An aspartate on a helix, ringed by lysines and arginines, is the residue to notice first at this site: a lone acid in a largely basic patch, with a methionine beside it for greasy contact. The target is a universal stress protein from Vagococcus acidifermentans, and the binder is an antibody Fv. Nothing here was measured; the structures and the effects on binding are all computed.

Target: MISLKEALTLAKNIHHILVGFDGSEQSKKALKHARSLADFAVSRVTVMQVFEPSTFSPSDTIMLEAIKKFHKEEDMRVRKEIRELTKQLDFPETVTVDILTKRGTPKRDIVAYAKHHQVDLIVVGATGTHGVERVLIGSTTSYILNHAHCNVLIVK

Starting binder, heavy then light chain: VH: EVQLVESGGGLVQPGGSLRLSCATSGFTTSSGYESWVRQAPGKGLVWIGEVKIKNGQVNYTPSLKDQFTISRDNAKNTLYLQMNSLRAEDTAVYYCTRPIDNEYGYDRGGFGYWGQGTLVTVSS VL: DIQMTQSPSSLSASVGDRVTITCRASQDVYQHLNWYQQKPGKAPKLLIYYADFLESGVPSRFSGSGSGTDFTFTISSLQPEDIATYYCQQTLVVPYTFGQGTKLEIK

Predicted structure:
């Protein structure tokens, strides 16, 4: 049986943490855990939110412009929220904190980013904004756990 | 009221060294990043590197890392570029630049503040 | 390093024309893409940041769009003062690379 500090020592070279964020309380807890881990050898924390694609019909040009405006405002609001949260958490000066947003498929895009950007640990909530009471691990988190190239920390 | 003013450019022989300065003023925060960018005559823009104002951490374009050293004197609000072992291909206008501030968290992007540049000519 | 490729390298258009310049990144840069205008003898001027945000004081005829690897810069109605070289730049990862530039001239 090993403590959290012993587990971090065995992992030793966690330099880049990727936090999957969707604004849920569990994703906020995931960010707080990443902050705690940043007291060790971590040099970079990336907070990533992937917005689901729109299913709207493209046949209405006025509706298309409204959707584009909504997506831009959504992106701005989320980036501001994440920036405010990371400021409140007071990451060490030795840690670069990045905020990344994308429209796409959360489970696939988080795994792809981690692979291409040499992420050492993915930190995600057990469920997201769509979690149901009887489900312990959401479908996005389950996919990430099964497909990531690196260790995954699941926060309840 | 925001100003960035480069100085220290001039004529230098191949193999020589030169230190450029960028005096900054009018910024209300002591945080963020400052960068050096160069442009050879008739050519495009090349990012050299940046310094994190608060802690002095520097990132470089890898191919330039051994030749250039970026530093900042926070007491004087002055950014420096030390250039060594200069060659003819280092002839360029050198700019200091700084990202815009915005409340939406667009860090280290959108270089909205630029000096007028200082010319460095490497010629025998 | 992420390579940024602009098309076309040069462009000639008439006043009032719609002008389109493209920028392609060698890797996904998400929306971390900026556009600059540079007139001869002057420093670059930021026009567009984060792919499609118009910088303060920039005329509304300028716009940007795209995400990922393919980005577009548009001047809706070309004016004589728009003669310049235009650059894209990614700011997702160091080094923050620029495109090679597009020189815009009036016919």
């Amino acid at each position: 049986m090993i403590s959290l500090k012993e587990a971090l020592t065995l992992a030793k070279n966690i330099h880049h943490i990727l936090v999957g964020f969707d604004g849920s309380e569990q994703s906020k807890k995931a960010l707080k855990h990443a902050r705690s881990l940043a007291d060790f050898a971590v040099s970079r924390v990336t907070v990533m939110q992937v917005f689901e694609p729109s299913t709207f019909s493209p046949s209405d040009t006025i509706m298309l412009e409204a959707i584009k405006k909504f997506h831009k405002e959504e992106d701005m609001r989320v980036r501001k929220e994440i920036r405010e949260l990371t400021k409140q958490l007071d990451f060490p000066e030795t840690v670069t904190v990045d905020i990344l947003t994308k429209r796409g498929t959360p489970k696939r895009d988080i795994v792809a980013y981690a692979k291409h950007h040499q992420v050492d640990l993915i930190v995600v909530g057990a469920t997201g904004t769509h979690g149901v009471e009887r489900v312990l691990i959401g479908s996005t988190t389950s996919y990430i756990l099964n497909h990531a190239h690196c260790n995954v920390l699941i926060v309840k | 009221e925001v100003q960035l003013v480069e100085s220290g450019g001039g004529l230098v022989q191949p193999g020589g060294s030169l230190r450029l300065s960028c005096a900054t003023s009018g910024f209300t925060t002591s945080s963020g990043y400052e960068s050096w960018v160069r442009q050879a005559p008739g050519k495009g823009l090349v990012w050299i590197g940046e310094v994190k104002i608060k802690n002095g951490q520097v990132n470089y374009t890898p191919s330039l890392k051994d030749q250039f050293t970026i530093s900042r004197d926070n007491a004087k609000n002055t950014l420096y570029l030390q250039m060594n072992s200069l060659r003819a291909e280092d002839t360029a206008v050198y700019y200091c630049t700084r990202p815009i501030d915005n409340e939406y968290g667009y860090d280290r992007g959108g270089f909205g503040y630029w000096g007028q540049g200082t010319l460095v000519t490497v010629s025998s | 390093d992420i390579q940024m490729t602009q098309s076309p390298s040069s462009l000639s258009a008439s006043v009032g024309d719609r002008v389109t310049i493209t920028c392609r990144a060698s890797q996904d840069v998400y929306q971390h893409l900026n556009w600059y205008q540079q007139k001869p003898g002057k420093a670059p001027k930021l026009l567009i940041y984060y792919a499609d945000f118009l910088e303060s004081g920039v005329p509304s005829r300028f716009s940007g769009s795209g995400s990922g690897t393919d980005f577009t810069f548009t001047i809706s109605s070309l004016q004589p003062e728009d003669i310049a070289t235009y650059y894209c730049q990614q700011t997702l990862v160091v080094p923050y690379t620029f495109g090679q530039g597009t020189k815009l001239e009036i016919k």

Binder residues carry the prefix H: or L:, target residues carry none, and numbering simply runs along each chain. The aspartate is D75, with K72, M76, R79, K80 and R83 along the same helix. In the starting model the light chain covered one end: L:Y50 hydrogen-bonded to D75, R79 and T101, L:D52 formed a salt bridge with K72, L:F53 packed on K72 and M76, and L:Y30 lay over M48, L100, K102 and Y113. The third heavy-chain loop supplied acids, H:E103 to K80 and H:D107 to R83, while H:K54 paired with E93 at the far edge.

The first variant carried Y to P at position L:30. With this replacement, the predicted affinity of the binder for the target fell sharply, so the running best was unchanged. Y30 had packed on M48, L100, K102 and Y113; with proline, the model could not place the binder confidently. Proline is smaller and has no aromatic ring, so it probably covered this patch poorly.

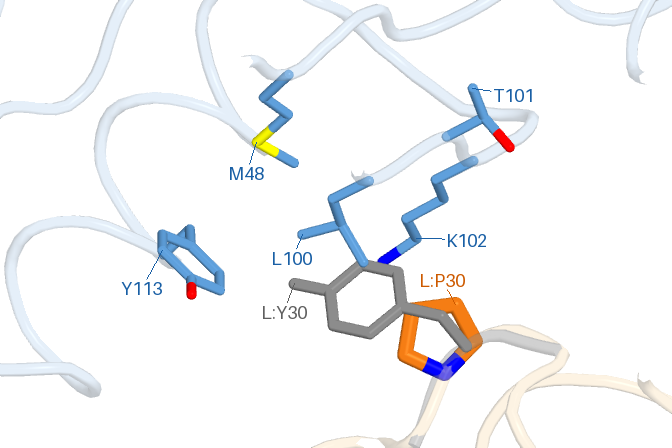
Close-up of Y to P at position L:30, laid onto the earlier design's pose, with the old side chain gray, the new one orange, and target residues M48, L100, T101, K102 and Y113 blue. Dashes in these pictures mark polar contacts in a single prediction; the text follows the consensus of the predictions, so the two can differ.

The next variant paired R to L at position H:108 with Y to E at position L:30. Quick pass on the pair: it seemed to hurt predicted binding badly, and it was dropped. H:R108 had bridged to D98, though it also sat near the like-charged R44; leucine cannot form that bridge. Glutamate might have attracted K102, but it lacks the tyrosine's ring. No dependable placement emerged, and the two effects cannot be separated.

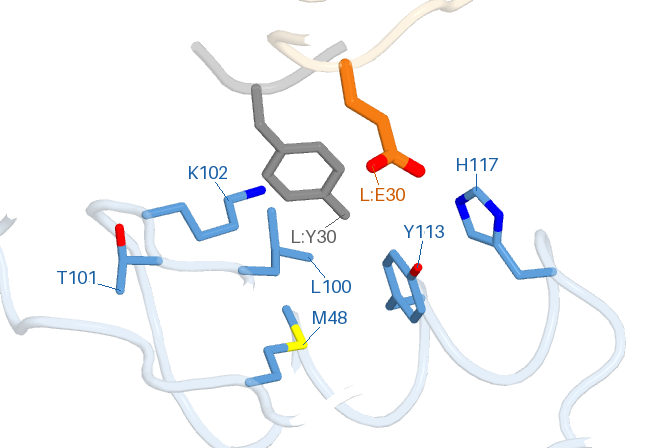
Close-up of Y to E at position L:30, with target residues M48, L100, T101, K102, Y113 and H117.

Then came K to A at position H:54, alone. In the margin one would write: probably a better binder, by prediction, and so the new running best. The lysine's salt bridge with E93 was gone, but alanine packed on E93 and T94, H:S30 gained a hydrogen bond to E93, H:S31 packed there too, and H:K52 packed on T94. Contacts were also lost, from H:D107 to R83 and from L:Y50 to R79 and T101. The smaller side chain may have let its neighbors closer.

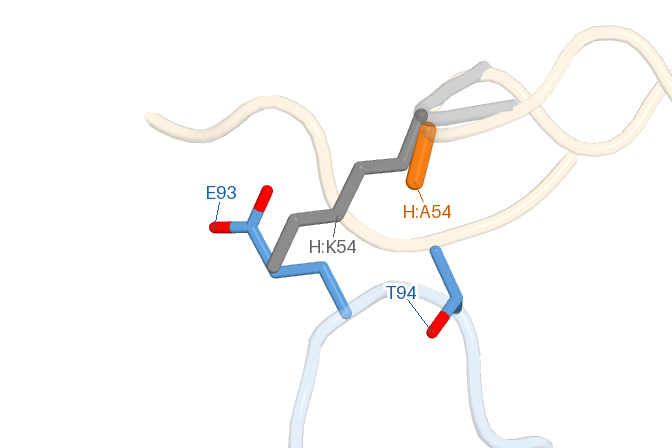
Close-up of K to A at position H:54, with the old binder laid onto the new pose and target residues E93 and T94.

Position L:30 returned with Y to L, alongside N to S at position H:102. The binder bearing both was predicted to stick to the target far worse than the running best, which stood. H:N102 had made a backbone hydrogen bond to R83, and L:Y30 had packed on M48, K102 and Y113. Neither contact could be traced in a reliable model. Leucine is greasy but not aromatic, which may have mattered; the serine may equally be to blame.

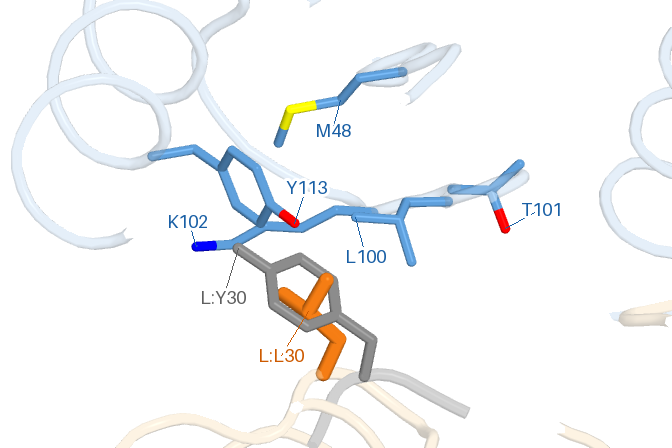
Close-up of Y to L at position L:30, with target residues M48, L100, T101, K102 and Y113.

Two arginines came next: Y to R at position H:33 and Q to R at position L:31. In this variant, the modelled bond with the target was far weaker than in the running best, and neither replacement was kept. H:Y33 had hydrogen-bonded to T96, and L:Q31 to D75 and T101. The binder no longer settled convincingly on the site. Adding bulk and positive charge to a patch already rich in lysine and arginine is a plausible cause, but the pair leaves the blame shared.

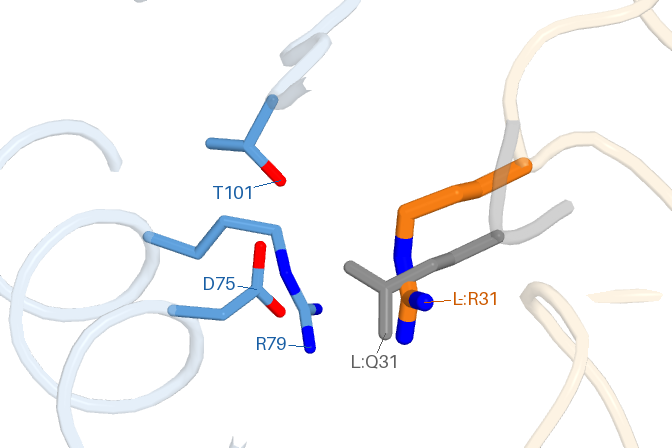
Close-up of Q to R at position L:31, with target residues D75, R79 and T101.

Q to L at position L:31 was then tried by itself. For the binder in complex with the target, it was predicted to be a strongly affinity-reducing change, and the running best held. The glutamine's hydrogen bonds to D75 and T101 shrank to marginal contact, and H:K52 lost its hydrogen bond to T96. Leucine's side chain cannot hydrogen-bond, which probably explains much of the loss.

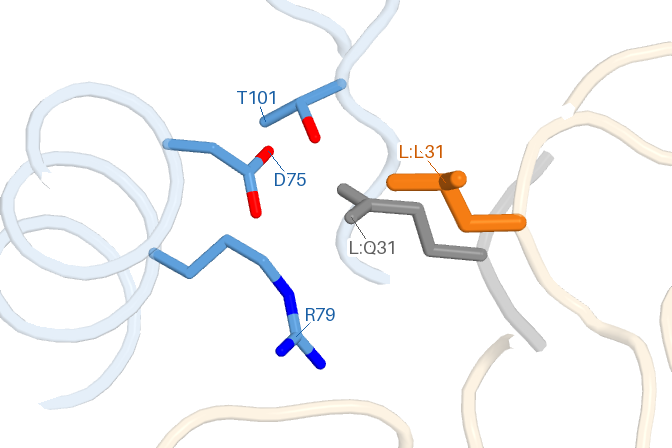
Close-up of Q to L at position L:31, with target residues D75, R79 and T101.

The following variant had S to G at position H:30. With this replacement, the predicted affinity stayed about where it was, and the serine was retained. Its hydrogen bond to E93 faded to a slight touch, since glycine has no side chain to make one, while L:Y50 regained packing on R79. That gain may have offset the loss, or the serine's bond may have been worth little.

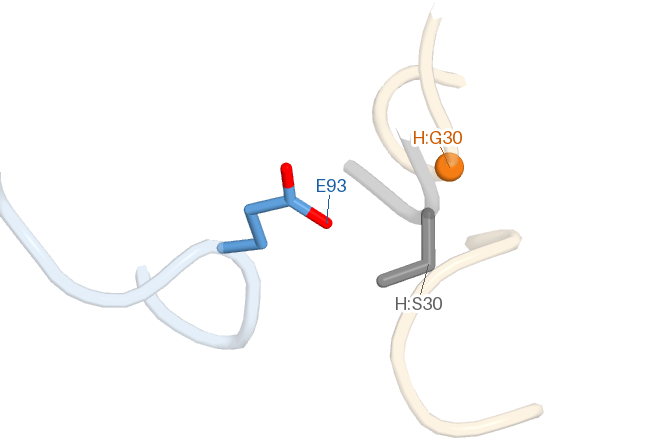
Close-up of S to G at position H:30, with target residue E93.

Next, Y to H at position H:33 was combined with D to S at position L:52. Quick pass: the pair seemed to hurt predicted binding severely, and the running best was kept. H:Y33 had hydrogen-bonded to T96, and L:D52 had packed on K72. Without a trustworthy pose, the new contacts are unknown. Serine gives up the negative charge that suits a lysine, a likely part of the problem, though the histidine changed at the same time.

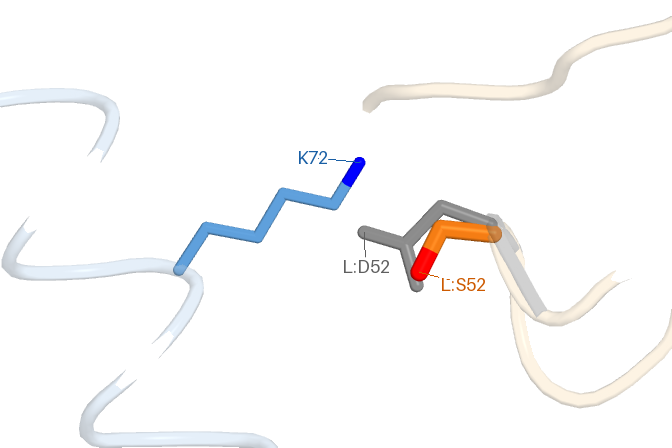
Close-up of D to S at position L:52, laid onto the earlier design's pose, with target residue K72.

Y to D at position H:104 came with Y to W at position L:30. The marginal note would be: probably a much worse binder, as computed, so nothing was carried forward. H:Y104 had packed on M76 and K80, and L:Y30 on M48, K102 and Y113. Aspartate offers M76 little greasy surface, while tryptophan keeps an aromatic face but is larger than tyrosine. Either could have cost the model its firm placement.

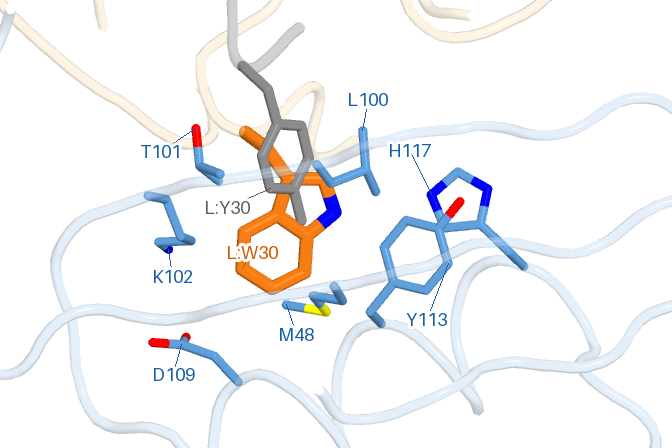
Close-up of Y to W at position L:30, with target residues M48, L100, T101, K102, D109, Y113 and H117.

Another pair followed: D to N at position H:101 and Q to Y at position L:31. The binder bearing them was expected to stick to the target far worse than the running best, which remained in place. H:D101 had formed a salt bridge with R83, and asparagine has no charge with which to keep it. L:Q31 had hydrogen-bonded to D75 and T101; tyrosine is polar at its tip but much bulkier. The complex lost its clear solution, and the pair does not say which change mattered more.

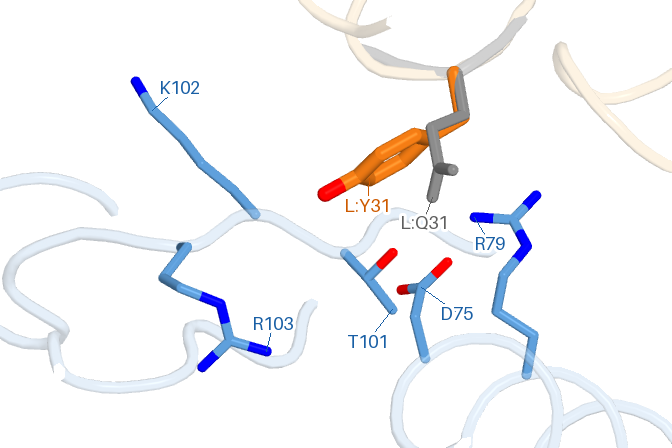
Close-up of Q to Y at position L:31, laid onto the earlier design's pose, with target residues D75, R79, T101, K102 and R103.

S to T at position H:31 was joined by Y to K at position L:30. In this variant, the predicted bond with the target was far weaker than in the running best, so both were set aside. H:S31 had packed on E93, and L:Y30 on M48, K102 and Y113. A lysine facing K102 sets like charge against like, a reasonable suspect when the modelled binder lost its footing. The threonine's share is unknown.

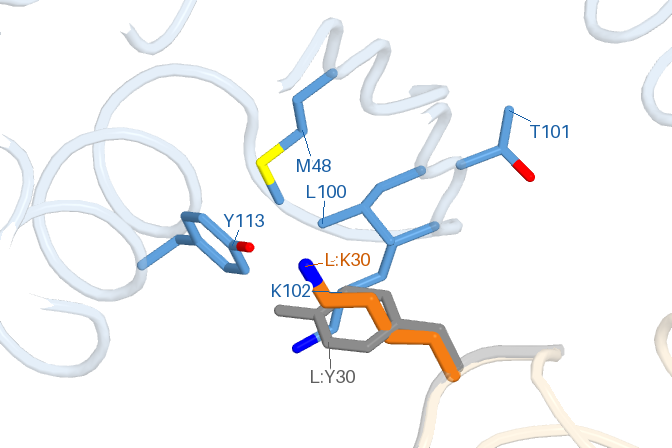
Close-up of Y to K at position L:30, laid onto the earlier design's pose, with target residues M48, L100, T101, K102 and Y113.

The next variant joined N to S at position H:55 with G to F at position H:105. For the binder in complex with the target, the pair was predicted to be an affinity-enhancing change, and it became the running best. Serine packed on T94, where asparagine had made only slight contact. Phenylalanine kept the backbone hydrogen bond to R83 and added packing on R79. H:Y104 and L:Y50 also packed on R79, and H:Y106 on K87, while L:H32 left L100. The added aromatic surface may have helped, but the pair was not split.

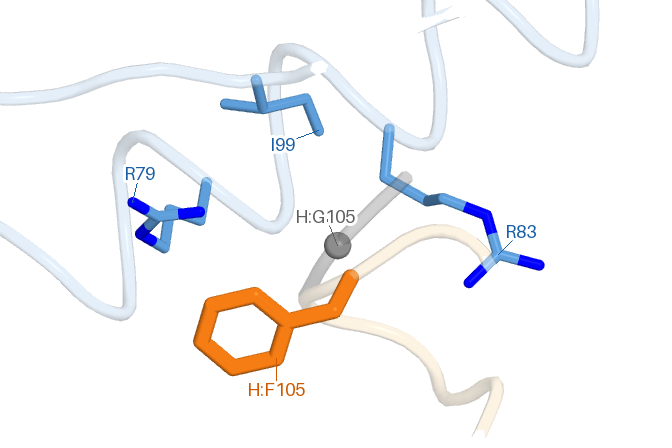
Close-up of G to F at position H:105, with target residues R79, R83 and I99.

On this new background, Y to F at position H:33 was tried with Y to L at position L:30. With both replacements, the predicted affinity stayed about level, and the running best was left alone. Phenylalanine exchanged a hydrogen bond to T96 for packing on it. Leucine still packed on K102 and Y113 but lost L100. Greasy bulk may be partly enough at L:30. The earlier failure of the same leucine came with a different partner and background, so the two results need not conflict.

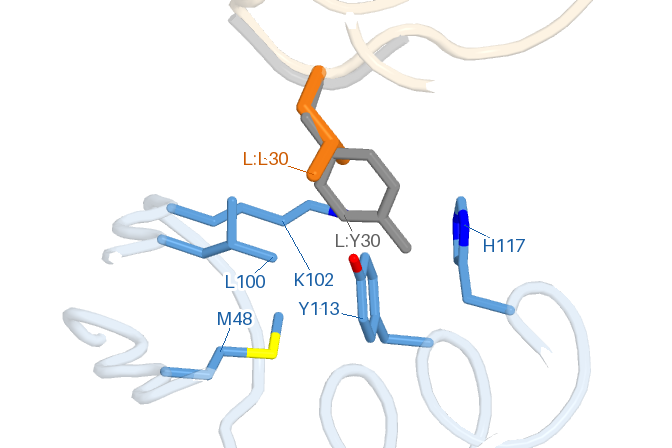
Close-up of Y to L at position L:30, with target residues M48, L100, K102, Y113 and H117.

E to D at position H:103 was then paired with Y to N at position L:30. Quick pass: the pair seemed to hurt predicted binding greatly, and it went no further. H:E103 had formed a salt bridge with K80; aspartate keeps the charge on a shorter side chain. L:Y30 had packed on L100, K102 and Y113, which small, polar asparagine would probably cover less well. The modelled interface became too uncertain to read, and the two causes stay tangled.

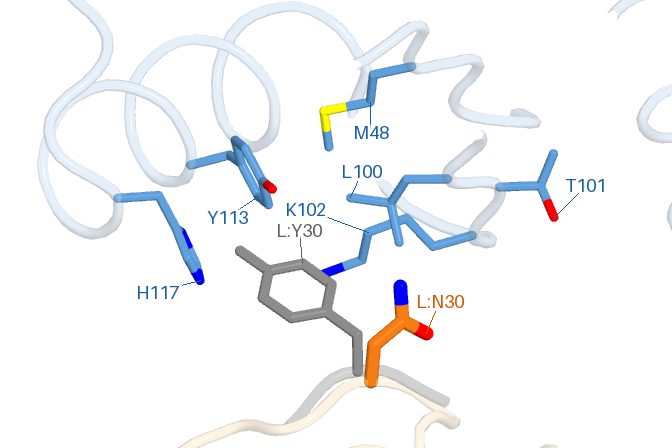
Close-up of Y to N at position L:30, with target residues M48, L100, T101, K102, Y113 and H117.

N to E at position H:102 was tested alone. The note to write here is: probably a worse binder, by a plain predicted margin, so the running best stayed. The backbone hydrogen bond from 102 to R83 disappeared, as did the one from H:F105, the salt bridge from H:D101 to R83, and the packing of H:Y106 on T86. H:E103 gained a backbone hydrogen bond to R83. An extra acid near an arginine sounds attractive, but the larger, charged side chain may have disturbed the loop.

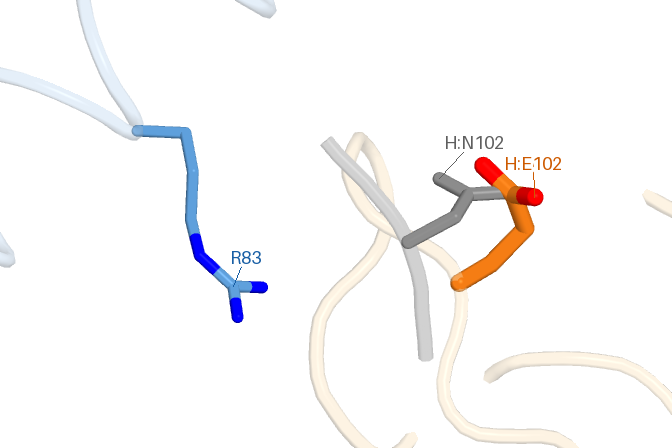
Close-up of N to E at position H:102, with target residue R83.

The next variant combined F to Y at position L:53 with L to D at position L:92. The binder bearing both was predicted to stick to the target far better than the running best, and took its place. Tyrosine kept the packing on K72 and M76, added R79, and hydrogen-bonded to D75. Aspartate replaced leucine's packing on H117 with a hydrogen bond. H:Y106 and L:Y50 also gained hydrogen bonds to the backbone of R83 and T101, and L:Y30 packed on H117. Added polar groups that found partners are a likely reason, with the credit undivided.

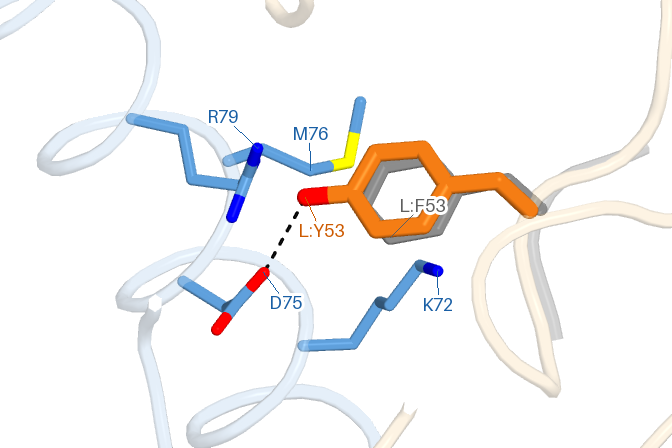
Close-up of F to Y at position L:53, with target residues K72, D75, M76 and R79.

That last variant is the overall best, predicted to bind far better than the starting design. It carries H:A54, H:S55, H:F105, L:Y53 and L:D92.

Final binder, heavy then light chain: VH: EVQLVESGGGLVQPGGSLRLSCATSGFTTSSGYESWVRQAPGKGLVWIGEVKIASGQVNYTPSLKDQFTISRDNAKNTLYLQMNSLRAEDTAVYYCTRPIDNEYFYDRGGFGYWGQGTLVTVSS VL: DIQMTQSPSSLSASVGDRVTITCRASQDVYQHLNWYQQKPGKAPKLLIYYADYLESGVPSRFSGSGSGTDFTFTISSLQPEDIATYYCQQTDVVPYTFGQGTKLEIK

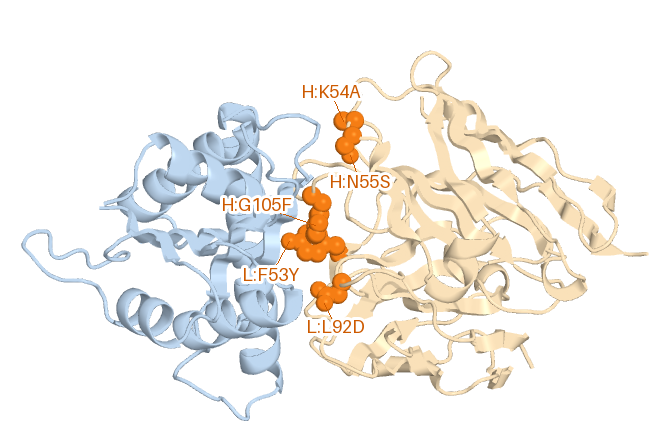
The whole final complex, with the target pale blue, the binder pale orange, and the side chains that differ from the start shown as orange spheres.

What does this target want from a binder? The predictions favor acids set against its basic helix: H:D101 for R83, H:E103 for K80, L:D52 for K72. Replacements at all three came with large predicted losses, though always beside a second edit. More acid is not automatically better, as glutamate at H:102 showed on its own.

Around D75, they favor side chains that can hydrogen-bond. Glutamine at L:31 is the clearest case: leucine alone was costly, and arginine and tyrosine failed in pairs. Tyrosine at L:53 reaches D75 while still packing on K72 and M76, and aspartate at L:92 suits H117, though those two were only tested together.

Aromatic surface belongs at L:30, over L100, K102, Y113 and H117. Proline there is best avoided; glutamate, lysine, asparagine and tryptophan all fared badly in company, and leucine gave mixed results. Aromatics at H:104, H:105 and H:106 cover M76, R79 and K87, with the benefit at H:105 shared with serine at H:55.

At the E93 and T94 edge, small residues suffice: alanine at H:54 was predicted to beat lysine, and glycine at H:30 cost little. At H:33, by T96, phenylalanine was tolerated alongside leucine at L:30, while arginine and histidine appeared only in failing pairs.